Substitutions in a minibinder against an S4 domain protein

The surface that the binder covered lay along a helix and the neighbouring loops and strand of an RNA-binding S4 domain-containing protein from Bacillota. It offered leucine and methionine side chains, bordered by polar and charged groups. The binder, a helical protein of 93 residues, met it mainly with its second helix. All structures and binding effects described here were computed, not measured.

Target sequence: MKEIRIHSETIKLDQLLKFAGIAQTGGQSKLMIKEGLVLLNGETVLERGKKIKKGDIIEIKNMDKFIVV

Starting binder sequence: SPRLRRIQRKLDRARRRLNRLFRKARGEIRRLVLMIIVLVGQIAREPDRETIEKAEKVIDKLDRKNRRSRTPYKREAREIIREVRRILREARQ

A model of the two together, with the target as the first chain:
Amino acid sequence: MKEIRIHSETIKLDQLLKFAGIAQTGGQSKLMIKEGLVLLNGETVLERGKKIKKGDIIEIKNMDKFIVV
Amino acid sequence: SPRLRRIQRKLDRARRRLNRLFRKARGEIRRLVLMIIVLVGQIAREPDRETIEKAEKVIDKLDRKNRRSRTPYKREAREIIREVRRILREARQ
Repeated sequence: MKEIRIHSETIKLDQLLKFAGIAQTGGQSKLMIKEGLVLLNGETVLERGKKIKKGDIIEIKNMDKFIVV
Repeated sequence: SPRLRRIQRKLDRARRRLNRLFRKARGEIRRLVLMIIVLVGQIAREPDRETIEKAEKVIDKLDRKNRRSRTPYKREAREIIREVRRILREARQ
């Protein structure tokens, strides 16, 4: 499983998608979340400001799956 | 490279068509179109075999979903799907 290393205890979901290179812009990141493309630990997350912590597993439907470290 | 720039321009035009479709689309088709927009943007910046393969899989899923649909944009989606497939085939080379 791919690993994405963060430098803080948490990161907001929309920021994480940009940081990981999955989304090109903040607007794209927000749309991906709003449209239900993102799973947090197996459950769809619609809150773009959702705080993601180390150990969380993020899946982008039909694209990527990674663990935050 | 002139070839890469030509592919990039084709991908940018396809993205504009995909954005128009995205605004009309609903449900799973809308989500699949957004995935393709994201992947095409990544390929236009930096062609990558794995990203192209992901885009081809998502396009196949969109094609299957669109064929079964009764939406007013079914023909537009079919045309965009064909265009994107041609560009991805070219980008693989």

Each variant was built on, and compared with, the parent sequence, meaning the best design up to that point.

The first variant carried M35S, in the binder's second helix, where Met35 had rested against the target's Leu37, Lys61, Asn62 and Met63. Its affinity was estimated to be far higher than that of the starting design, and it became the parent sequence. Ser35 only grazed those residues, and binder Arg31 lost its packing against target Glu35. Lost contacts do not explain a gain, but methionine may have been too bulky for this partly polar site.

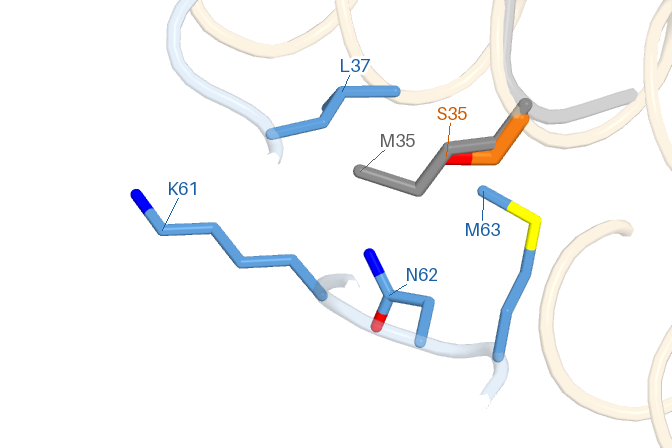
M35S beside target Leu37, Lys61, Asn62 and Met63, with the old side chain in gray, the new one in orange and target residues in blue. Only one of the repeated predictions is pictured each time, with dashes for its possible hydrogen bonds; only those that persist from model to model count as bonds in the text.

L34A shortened the adjacent leucine, which had touched the target's Leu31, Glu35 and Leu37. The prediction classed it as strongly affinity-reducing, and it was dropped. Ala34 still met Leu31 and Glu35 but no longer reached Leu37, and binder Val38 lost contact with target Gln28. A methyl group probably covered too little of this hydrophobic patch.

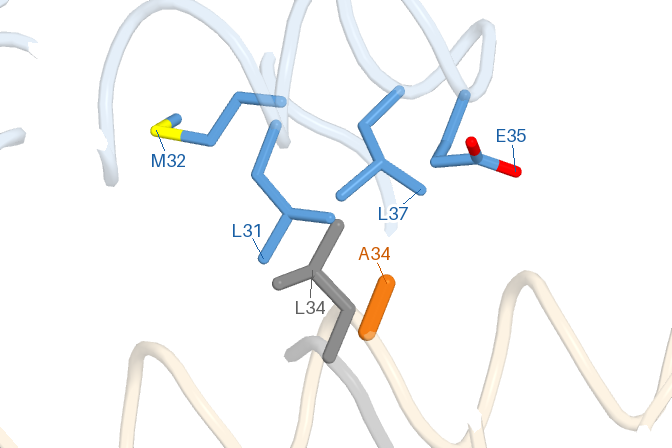
L34A with target Leu31, Met32, Glu35 and Leu37.

F22V+R30Y+Q42S changed three interface residues. Phe22, in the first helix, had lain against target Leu31 and Glu35. In the second helix, Arg30 had formed a salt bridge with Glu35, and Gln42 a hydrogen bond to the backbone of target Ile22. Introducing the three sharply lowered predicted affinity, and the parent sequence stayed. The binder could not be placed reliably on the target. Less nonpolar bulk, a lost charge or a shorter polar reach could each have contributed.

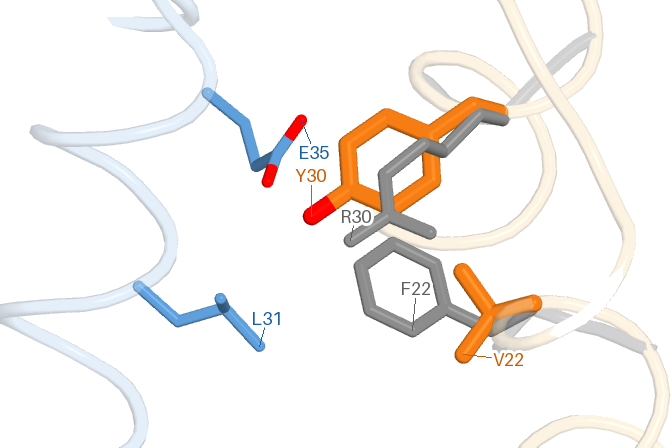
R30Y and F22V near target Leu31 and Glu35, overlaid on the earlier design's pose.

G41H added a side chain to the second helix, where glycine had only brushed target Gln24. It made for an essentially unchanged binder in the prediction and was not kept. His41 leaned against Gln24 and hydrogen-bonded to target Gln28. Such bonds between exposed polar groups may do little more than replace bonds to water.

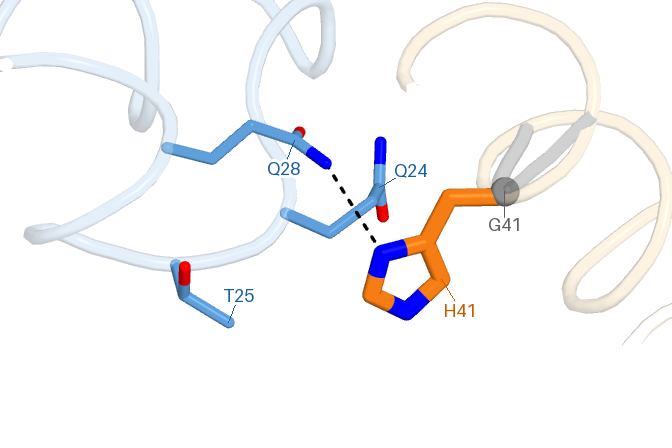
G41H with target Gln24, Thr25 and Gln28.

G41H+E50D+K54N joined that substitution near Gln24 to two in the third helix. Glu50 had no lasting target contact, whereas Lys54 had lain against target Met63, hydrogen-bonded to its backbone and formed a salt bridge with Asp64. Affinity was estimated to be far below that of the parent sequence, which was retained. No trustworthy complex emerged. The short, neutral asparagine was a plausible cause, since it could not supply lysine's charge, but it was not tested alone.

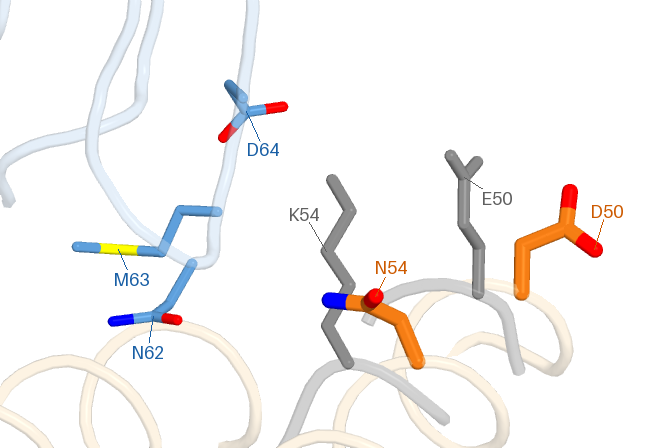
K54N and E50D with target Asn62, Met63 and Asp64, overlaid on the earlier design's pose.

D12N removed a charge from the first helix, at a position with no persistent target contact. It was predicted to be affinity-neutral and was left behind. Asn12 did not engage the target either, which probably explained the indifference.

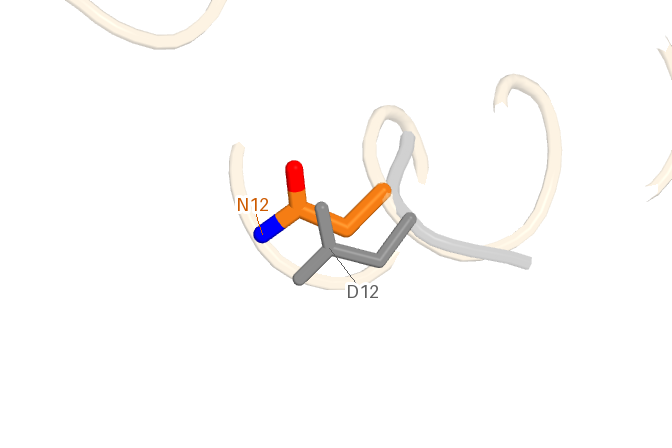
D12N, with no target residue near enough to draw.

R45K exchanged positive residues in the second helix, where Arg45 had touched and hydrogen-bonded to target Gln24. Introducing it kept predicted affinity about the same, and the parent sequence stood. Lys45 made only glancing contact with Gln24, suggesting that the hydrogen bond had contributed little.

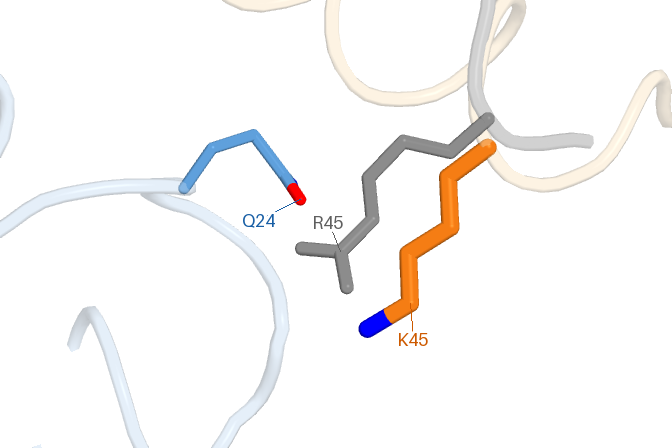
R45K beside target Gln24.

G41H+D48R+K54N altered the glycine near target Gln24, a loop aspartate with no steady target contact, and the lysine that held target Met63 and Asp64. It made for a much worse predicted binder and was discarded. The binding arrangement was again uncertain. Both weakened variants containing G41H also carried K54N, which cast suspicion on the loss of lysine or on the pairing.

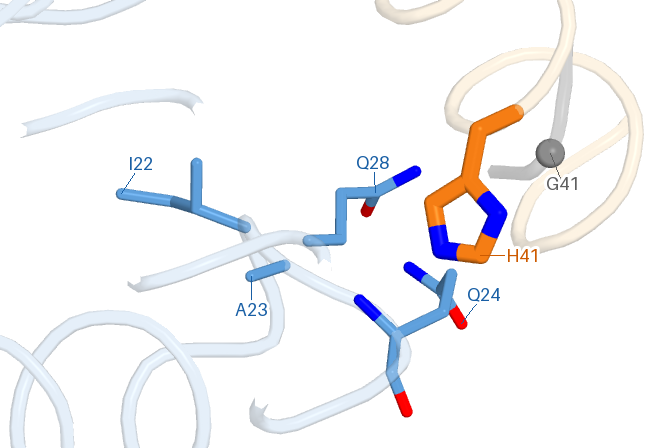
G41H with target Ile22, Ala23, Gln24 and Gln28, overlaid on the earlier design's pose.

D48R+E50D+V58A changed two acidic residues without regular target contacts, along with third-helix Val58, which had pressed against target Asn62. Affinity was estimated to be higher than that of the parent sequence, and all three substitutions were carried forward alongside M35S. Arg48 and Asp50 made no steady contacts, and Ala58 scarcely reached Asn62. However, binder Ser35 gained hydrogen bonds to Asn62 and the backbone of target Lys61, and binder Arg31 returned to target Glu35. The smaller alanine may have let this loop settle closer, though no single substitution could be credited.

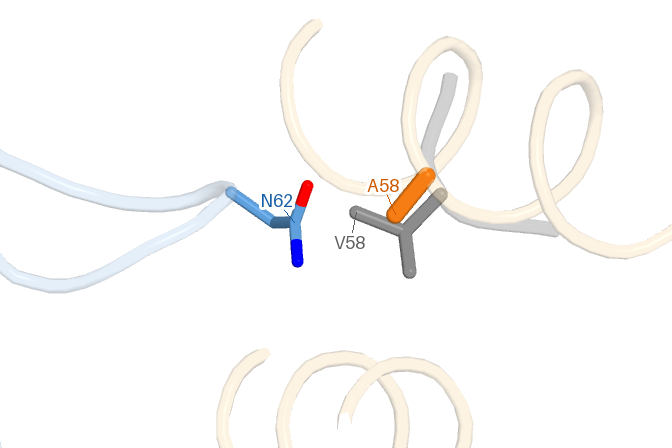
V58A beside target Asn62.

V40L+G41H+K54N enlarged two second-helix residues, neither in steady contact with the target in the new parent sequence, and replaced the lysine bound to target Met63 and Asp64. The combination was predicted to be strongly affinity-reducing and was not adopted. With no dependable model of the complex, the loss could not be traced to one position.

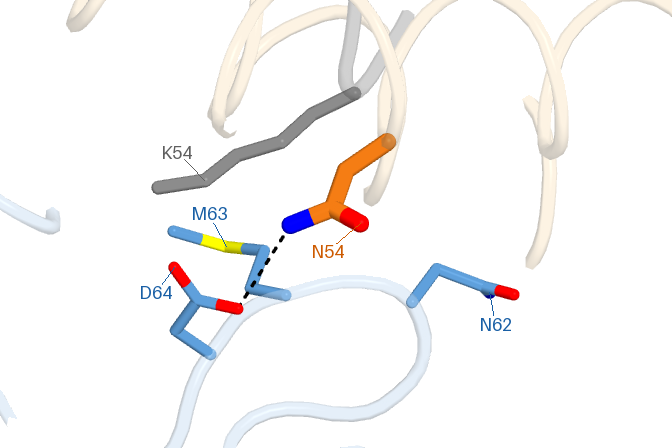
K54N with target Asn62, Met63 and Asp64.

R30K replaced the arginine that lay against target Glu35 and formed a salt bridge with it. Introducing lysine greatly lowered predicted affinity, so arginine stayed. The binder no longer had a well-defined placement. Positive charge alone was apparently insufficient, perhaps because arginine's longer reach and flat guanidinium group suited the carboxylate better.

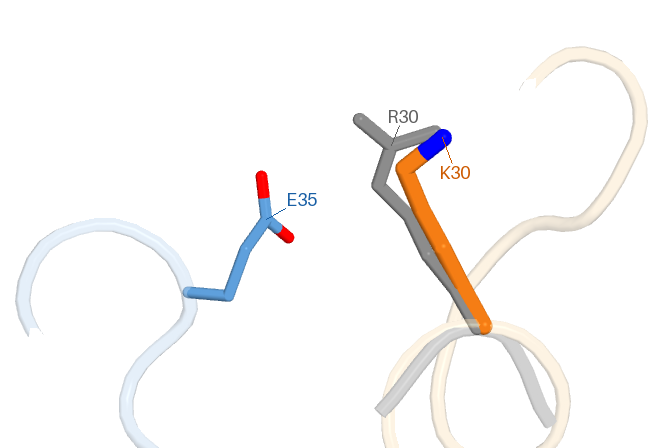
R30K near target Glu35, overlaid on the earlier design's pose.

V40L+K54N+S69A changed Val40 and the loop residue Ser69, both without steady target contacts, plus Lys54 at target Met63 and Asp64. It made for a far worse binder by prediction and was set aside. Leu40 and Ala69 stayed clear of the target. Asn54 still touched Met63 and hydrogen-bonded to Asp64, but the salt bridge and backbone bond were gone. Binder Asp50 gained a salt bridge with target Lys2, yet also approached the like-charged Asp64, while binder Arg48 approached Lys2. Poorer charge pairing may have contributed.

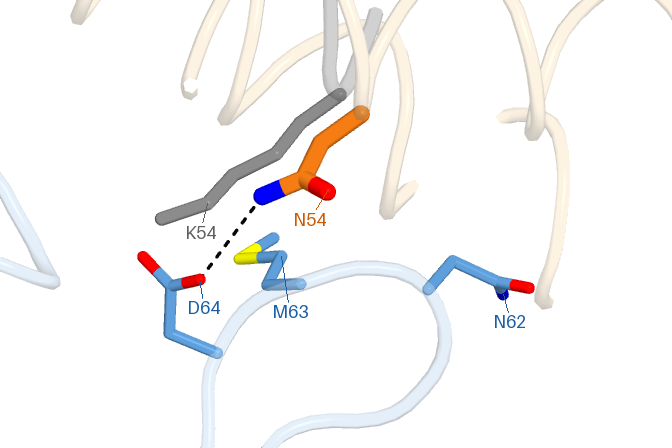
K54N among target Asn62, Met63 and Asp64.

V40L was then tried alone, at a position that had not engaged the target. Its affinity was estimated to be far lower than that of the parent sequence, and valine was retained. Leu40 made no steady target contact, but binder Phe22 and Arg30 lost their packing against target Glu35, and binder Arg31 no longer lay near the like-charged target Lys61. Leucine may have disturbed the binder's own helix packing. V40L could thus account for the losses in both combinations containing it, leaving the role of K54N unproven.

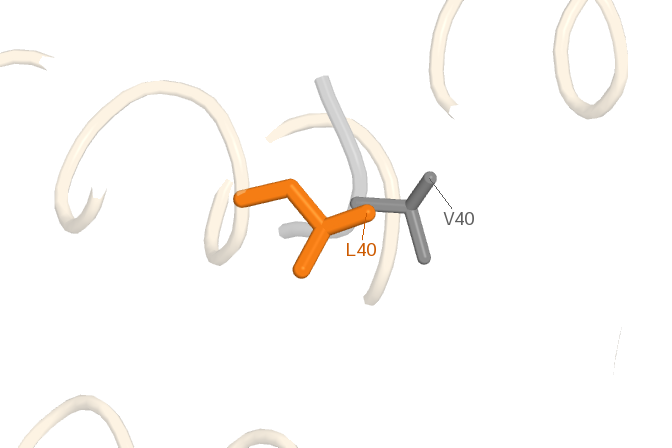
V40L, with no target residue within drawing range.

L34F+L39S+R45H altered the second helix where Leu34 had met target Leu31, Glu35 and Leu37, Leu39 had met Met63, and Arg45 had bonded to Gln24. It was classed as strongly affinity-reducing in the prediction and went no further. The modelled placement was unreliable. Phenylalanine may have crowded its site, or serine left Met63 uncovered, but the effects were not separated.

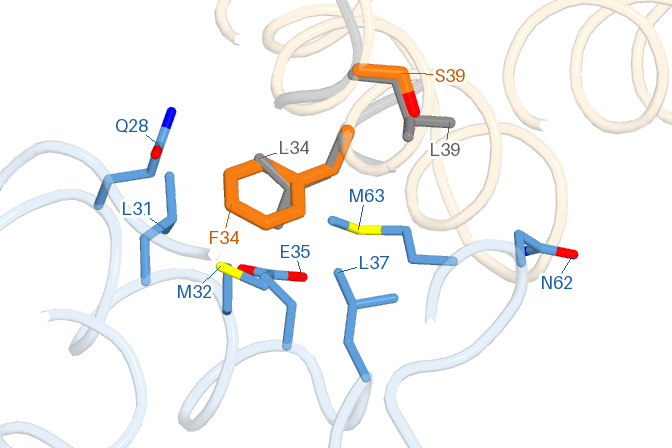
L34F and L39S with target Gln28, Leu31, Met32, Glu35, Leu37, Asn62 and Met63, overlaid on the earlier design's pose.

L32F+A58R+K61R enlarged three binder residues around target Asn62. Leu32 had rested against it, Ala58 had skimmed it, and the binder's Lys61 had hydrogen-bonded to it. Introducing them lowered predicted affinity steeply, and none was kept. No convincing bound arrangement was found. Crowding around Asn62 would fit the earlier gains with smaller residues nearby, but remained an inference.

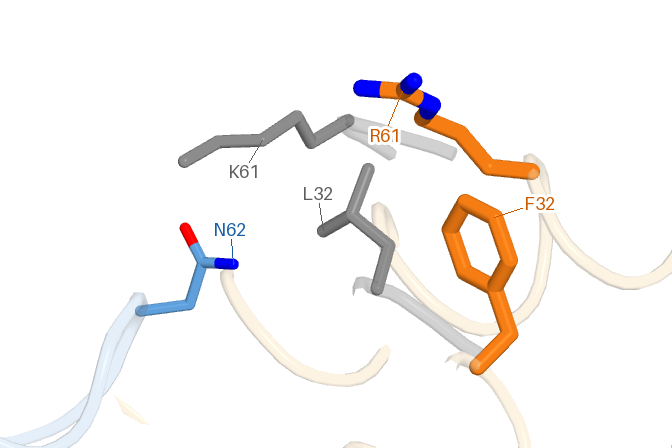
L32F and K61R beside target Asn62.

R30H placed histidine where Arg30 had formed its salt bridge with target Glu35. It made for a much worse predicted binder, and the parent sequence was unchanged. The complex could not be modelled with confidence. Histidine is shorter and mostly uncharged at neutral pH, so, like lysine, it probably could not reproduce arginine's hold on the glutamate.

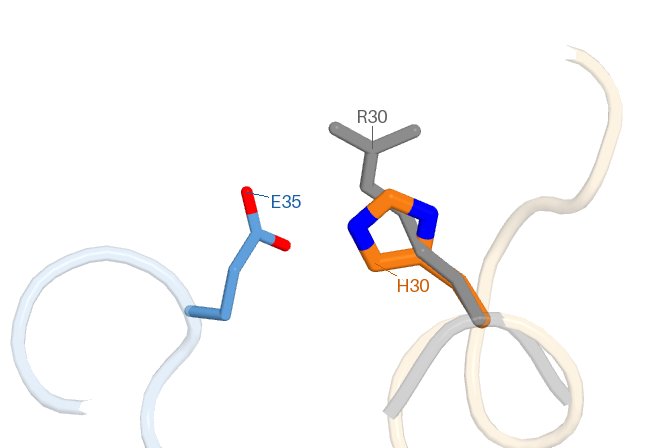
R30H near target Glu35, overlaid on the earlier design's pose.

The best design overall was M35S+D48R+E50D+V58A. It was predicted to bind far better than the starting design, with a confidently modelled interface.

Final binder sequence: SPRLRRIQRKLDRARRRLNRLFRKARGEIRRLVLSIIVLVGQIAREPRRDTIEKAEKAIDKLDRKNRRSRTPYKREAREIIREVRRILREARQ

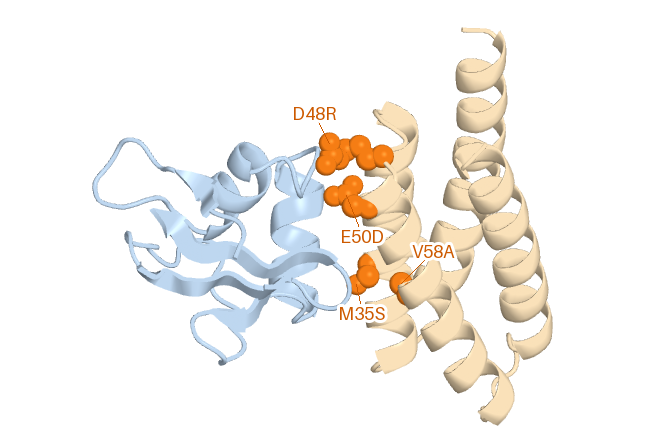
The whole final complex, with the target in pale blue, the binder in pale orange and side chains that differ from the start as orange spheres.

For this target, the predictions favored leucine at binder position 34, covering target Leu31 and Leu37, and arginine at 30, paired with target Glu35. They preferred a small, polar serine to methionine at 35, facing the target's Lys61 and Asn62, and were compatible with a small alanine at 58. Valine was favored at 40, although it lay outside the interface.

The best model also used the binder's hydrophobic Phe22, Val38 and Leu39 against the target's Leu31, Met32 and Met63, respectively. Binder Gln42 bonded to the backbone of target Ile22, Lys54 to Met63 and Asp64, and Lys61 to Asn62. These contacts seemed worth preserving, though none was tested singly. Changes at binder positions 12, 41 and 45, made one at a time, mattered little. The predictions argued against shrinking Leu34, replacing Arg30 even with lysine, putting leucine at 40 and, less certainly, removing the charge at 54 or adding bulk around target Asn62.